# A helical minibinder against a Micromonosporaceae carrier domain

A phenylalanine stands out on this face of the target, a carrier domain-containing protein from Micromonosporaceae. Its ring belongs to a patch of valine, leucine and serine side chains, with charged residues nearby.

Target sequence, possibly one domain of the protein: MRRTRAGTVTAAQVSPPDVAAVVRAAWQEVFDTPHLADDADFFALGGSSLHAVRIIARVGEDLDLDVSVRAILETRTIRAMVSWVRAALADAGDGDRCDS

Starting minibinder, 86 residues: SELERLEAKIFNLLFDFYEAEFRGDYEAAERLAREVIREYRRFRELRRRRRRRPTREDRRMAADVEEPREFLRRGVRRIAEAEAAA

Backbone model:
Amino acid sequence: MRRTRAGTVTAAQVSPPDVAAVVRAAWQEVFDTPHLADDADFFALGGSSLHAVRIIARVGEDLDLDVSVRAILETRTIRAMVSWVRAALADAGDGDRCDS
Amino acid sequence: SELERLEAKIFNLLFDFYEAEFRGDYEAAERLAREVIREYRRFRELRRRRRRRPTREDRRMAADVEEPREFLRRGVRRIAEAEAAA
């Protein structure tokens, strides 16, 4: 993903510090609640496979990232998912980042 | 397509695997881990017939099955430890 137009803002313009905000918002939207502890367990909240798919899709869309199912099922919490996503962004890196 | 259906099946099995592990139902988790690995092998075979370069999704799926593999290794140790502790 590469953008050179001054008027076009890519997903890369979204600062990495906002990964936490993106992930939390996705969980809040999908579970339809503003009150989620960062360490609340996905399965303890009653998370379904549909919840997982929707969260992964929302986060992936917002960050232009191909988000693995591990990002939520293995990590289980907002806090751990944020760490996973940050690491995934660093690894996916932008294989194209050297061009920009 | 058959590849897309297989991907969806693997996702559902992974979900069930993690849920079983969360519940502490380690017999179900073991069975599901084996199912994930079996279906992933089928996915690999179908992909190989197309002879295309690995994509980001292919690398992601390979990573997704590592935890079920590790679970099976740990499961063997847990059984051995439970027998010794009895």

All structures and binding effects here were computed, and experiments might show something different. Each mutant was made from and compared with the reference, the best design up to that point.

## Tyr18 and helix 3

The first mutant combined L3E, Y18R and D64F, and its predicted binding was weaker. In the starting binder, Tyr18 on helix 1 lay against target Phe43, Leu73 and Glu74, Asp64 on helix 3 met target Val69, and Leu3 had no stable partner. The mutant could not be placed reliably, so a cost from losing the aromatic ring was only a possibility.

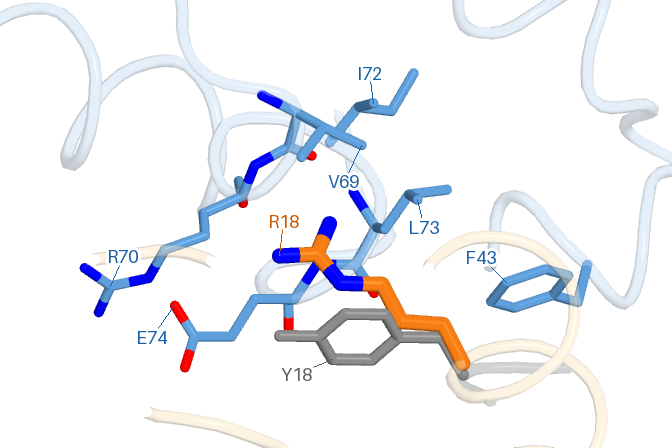
Y18R overlaid on the reference pose near target Phe43, Leu73 and Glu74, with the old side chain gray, the new one orange and target residues blue. The close-ups each come from a single predicted structure, whose polar contacts are dashed; the description keeps to bonds found in a majority of the models.

Pairing Y18E with D64E also lowered predicted affinity, leaving no dependable pose. Binder position 64 kept its charge, while position 18 traded a ring for a carboxylate, probably a poor neighbor for target Phe43 and Leu73.

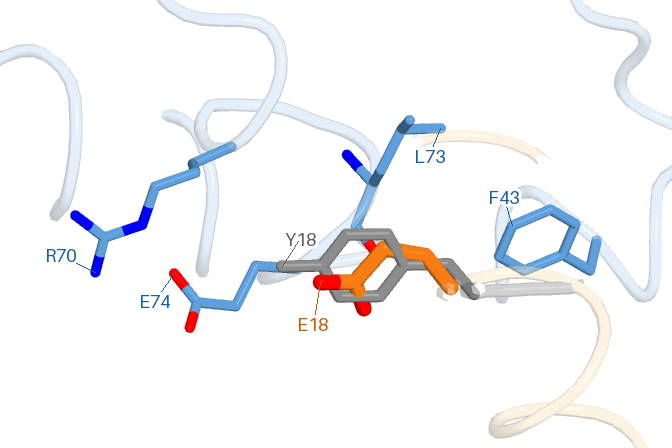
Y18E overlaid on the reference pose beside target Phe43, Arg70, Leu73 and Glu74.

R74G alone was predicted to be deleterious. Binder Arg74 had no lasting contact with the target and the mutant's placement was uncertain, so contacts offered no explanation. Glycine may have destabilized helix 3.

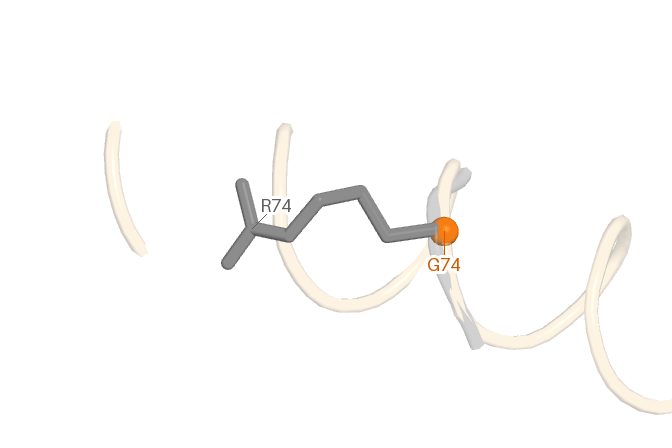
R74G overlaid on the reference pose, with no target residue near enough to draw.

## Helix 1 beside target Phe43 and Arg76

With F22E, computed binding went down. Binder Phe22 had rested on target Asp41, Phe43, Ala44 and Arg76. The glutamate mutant had no convincing pose, perhaps because the starting interface depended on that packing.

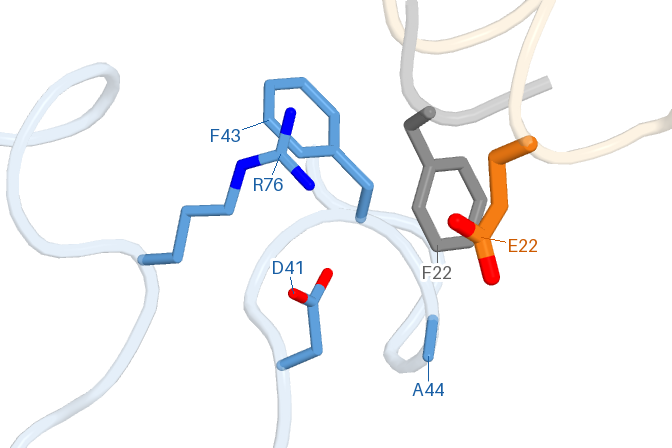
F22E with target Asp41, Phe43, Ala44 and Arg76.

When F22E came together with N12M and E19L, the modelled interaction got stronger, and this mutant became the reference. Where binder Asn12 had lacked a steady partner, Met12 reached target Ser49, Leu50 and Val53. Binder Leu19 kept the contact Glu19 had made with target Phe43, now with a nonpolar side chain, and Glu22 formed a salt bridge to target Arg76.

The binder also shifted. Its Phe15 gained target Ala52, Val69 and Ile72, while its Phe11 left target Ser49 and its Tyr18 left target Glu74. Since F22E alone had been unfavorable, one or both of the new hydrophobic residues probably supported a pose that suited the glutamate.

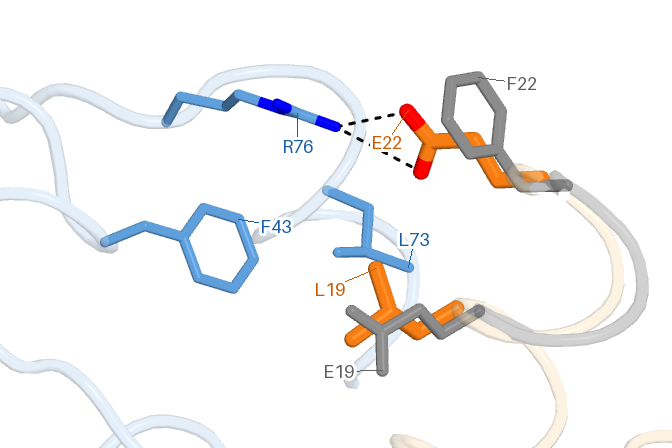
F22E and E19L near target Phe43, Leu73 and Arg76, with the old binder overlaid on the new pose.

Predicted affinity was far lower after E22G, R56V and E67R, and no clear pose emerged. In the reference, binder Glu22 and Glu67 had paired with target Arg76 and Arg70, respectively, while Arg56 only grazed target Asp66. Removing both acids and putting a positive charge near target Arg70 plausibly accounted for the loss.

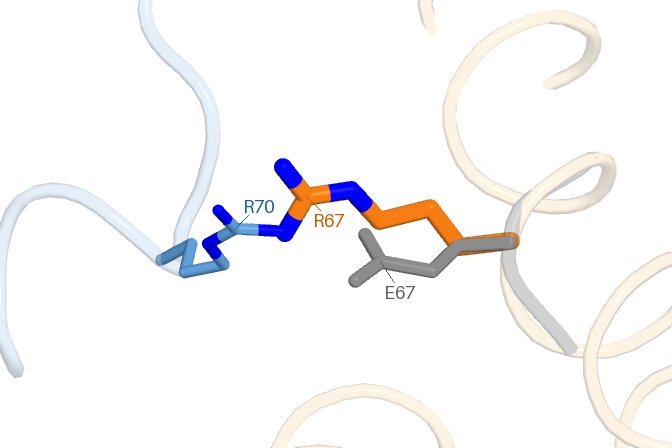
E67R overlaid on the reference pose next to target Arg70.

## The middle of helix 1 and positions away from the target

The combination of L14A, F15R and Y18F was predicted to be strongly deleterious. Binder Phe15 had nestled among target Phe43, Ser49, Ala52, Val69, Ile72 and Leu73. Binder Leu14 had brushed target Val69, and Tyr18 had covered target Val69 and Arg70. Burying a charge at position 15 seemed the likeliest problem, although the substitutions came together and gave no trustworthy pose.

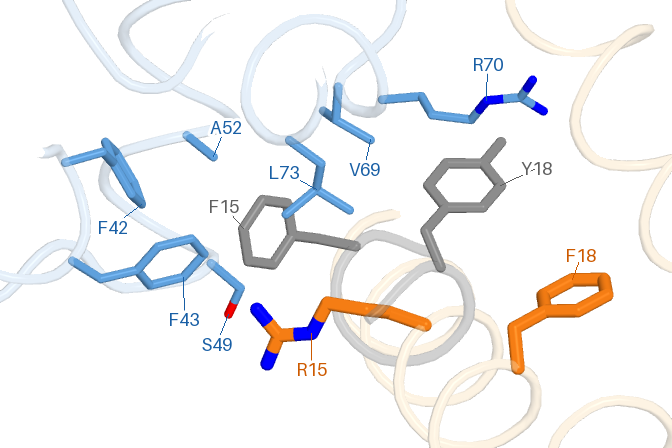
F15R and Y18F overlaid on the reference pose among target Phe43, Ala52, Val69, Arg70 and Leu73.

L14M by itself made predicted binding much weaker and left the pose unresolved. The light contact between binder Leu14 and target Val69 did not explain so large an effect. The branched leucine may have mattered to the binder's own packing.

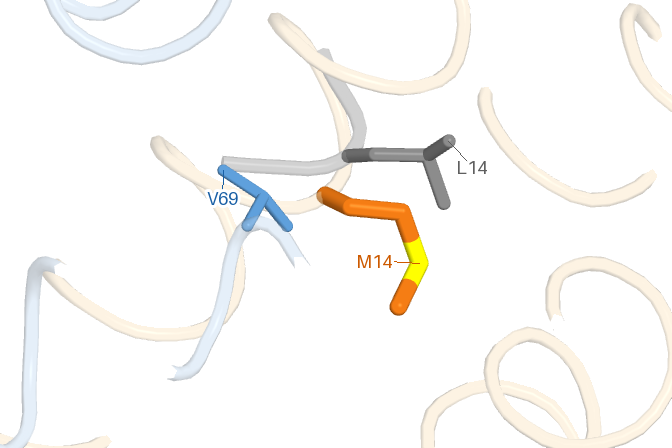
L14M beside target Val69.

Computed binding went up with L3A and V76P, and both were carried forward. Neither binder position, on helices 1 and 3 respectively, held a steady target contact before or after, so the interface did not explain the gain.

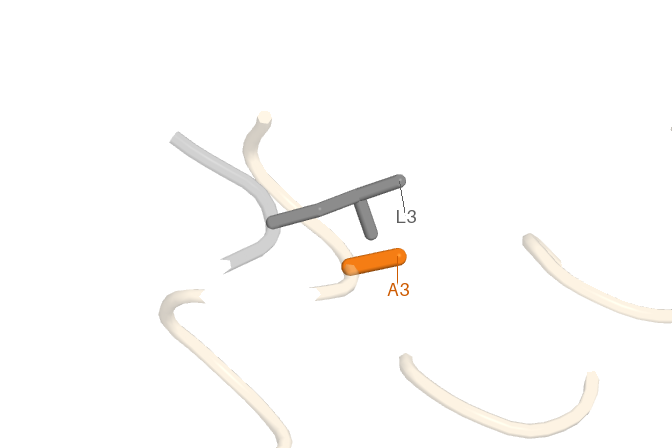
L3A, with no target residue near enough to draw.

For F15I, the modelled interaction got much weaker. Binder Ile15 still met target Phe43, Ser49, Val69, Ile72 and Leu73 and picked up Ser48, but it lost target Phe42 and Ala52, which the ring had reached. As the pose shifted, binder Met12 left target Leu50, and Tyr18 left target Val69 and Arg70. Binder Phe11 took up those last two and Leu14 met target Leu73, apparently without compensating. Hydrophobicity alone seemed insufficient at position 15, where the ring's reach and shape probably mattered.

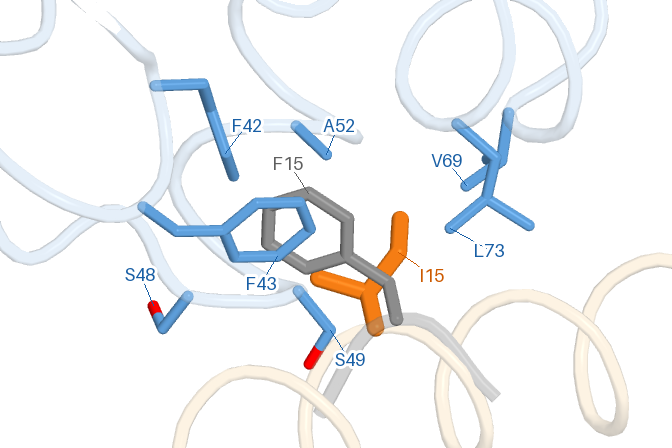
F15I among target Phe42, Phe43, Ser49, Ala52 and Leu73, with the old binder overlaid on the new pose.

## The rim at target Arg70 and Arg76

A mutant carrying A8R, Y18D and E22F had far lower predicted affinity and no reliable placement. Binder Ala8 had only skimmed target Val53, but Tyr18 had lain across target Val69, Arg70 and Leu73, a surface that a short aspartate would cover poorly. Restoring Phe22 also removed the acidic partner of target Arg76.

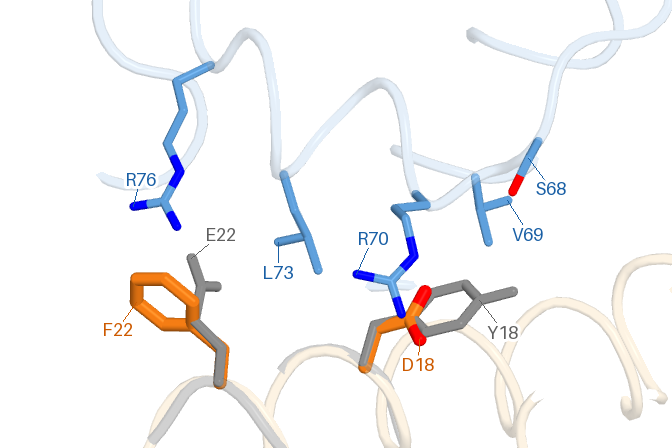
Y18D and E22F overlaid on the reference pose near target Val69, Arg70, Leu73 and Arg76.

D16H with E22T sent computed binding sharply down, and the pose was uncertain. Binder Asp16 had made only glancing contact with target Ser49, whereas Glu22 had bridged to target Arg76. Neutral threonine could not replace that salt bridge, though the histidine may have contributed too.

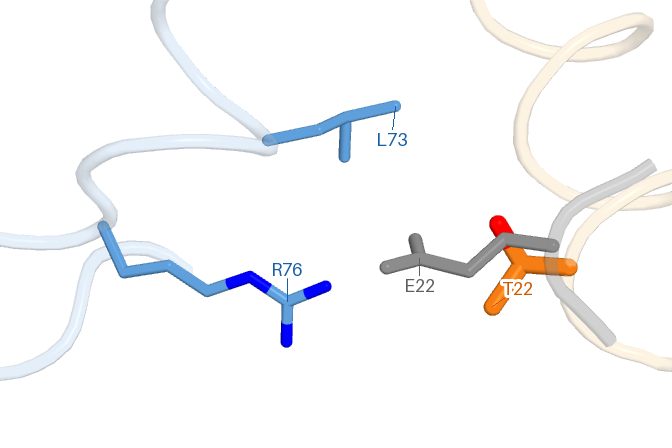
E22T overlaid on the reference pose beside target Leu73 and Arg76.

Together, Y18L, D64M and E67Q were predicted to be highly deleterious. The binder adopted a different pose, with Leu18 on target Phe43 instead of the tyrosine's site at Val69, Arg70 and Leu73. Binder position 64 moved from the edge of target Ser68 onto Leu73, and Gln67 just brushed target Arg76, where Glu67 had paired with target Arg70. The tyrosine and the acids may have helped set the binder's orientation.

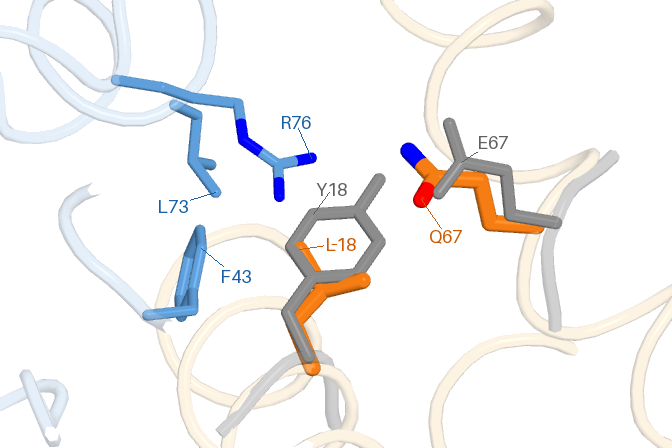
Y18L and E67Q near target Phe43, Leu73 and Arg76, with the old binder overlaid on the new pose.

## Helix 3 and the target loop from Asp64 to Ser68

D64E on its own was predicted to be beneficial and joined the reference. Binder Asp64 had scarcely reached target Ser68, but Glu64, one methylene longer, lay against it and formed a hydrogen bond. Binder Arg56 also gained a salt bridge to target Asp66. This suggested that Y18E had caused the earlier loss when paired with D64E, though the background had since changed.

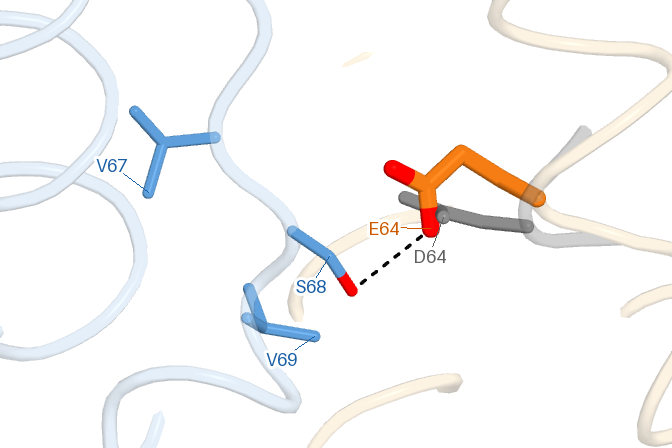
D64E with target Val67, Ser68 and Val69.

The substitution R69K was predicted to be neutral and was not kept. It preserved the charge at a binder position where neither side chain steadily engaged the target.

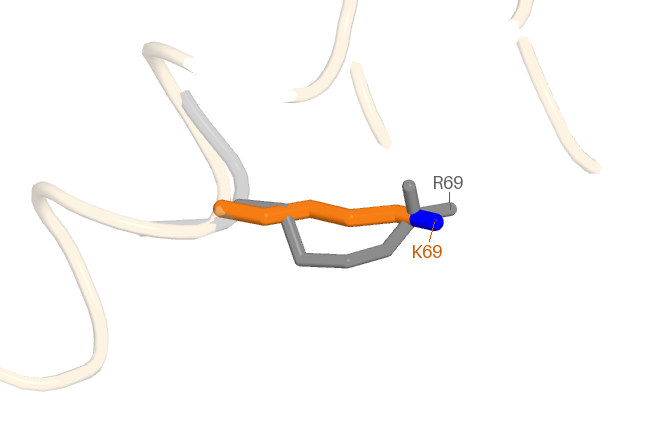
R69K, with no target residue near enough to draw.

With L19M, R56Y and E67D, predicted binding was much weaker. Binder Met19 kept target Phe43 and added Leu73. However, binder Arg56 had made salt bridges to target Asp64 and Asp66 and a hydrogen bond to the former's backbone, while Tyr56 only touched and hydrogen-bonded to Asp66. The shorter binder Asp67 lost target Arg70, and Glu64 lost its packing against target Ser68. The missing charge pairs probably outweighed the added nonpolar contact.

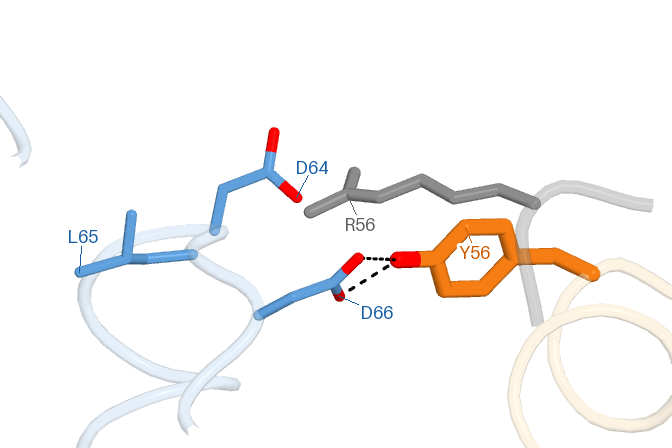
R56Y beside target Asp64, Leu65 and Asp66.

## The whole interface

The best design was the reference established by D64E. It carried L3A, N12M, E19L, F22E, D64E and V76P, and had a confidently modelled interface and far stronger predicted binding than the start.

Final sequence: SEAERLEAKIFMLLFDFYLAEERGDYEAAERLAREVIREYRRFRELRRRRRRRPTREDRRMAAEVEEPREFLRRGPRRIAEAEAAA

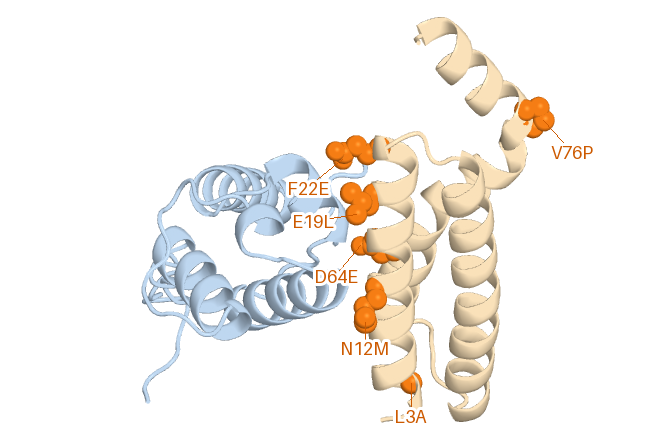
The final complex, with the target pale blue, the binder pale orange and side chains that differ from the start as orange spheres.

The predictions favored a nonpolar face on binder helix 1, centered on Phe15 in the hollow lined by target Phe42, Phe43, Ala52, Val69, Ile72 and Leu73. Around it, binder Phe11 and Met12 covered target Val53, Leu19 met target Phe43, and Tyr18 spanned target Val69, Arg70 and Leu73.

At the rim, they favored long charged side chains on the binder: Glu22 for target Arg76, Glu67 for target Arg70, Glu64 for target Ser68, and Arg56 for target Asp64 and Asp66, with Arg60 bonding to the backbone of target Val67. Glu22 was favored only alongside Met12 and Leu19, and binder positions 12, 18, 19, 56 and 67 were never changed alone.

In the binder, the predictions argued against isoleucine or a charge at position 15, replacing Leu14 or Tyr18, glycine at position 74, and shortening, neutralizing or reversing the side chains that formed salt bridges.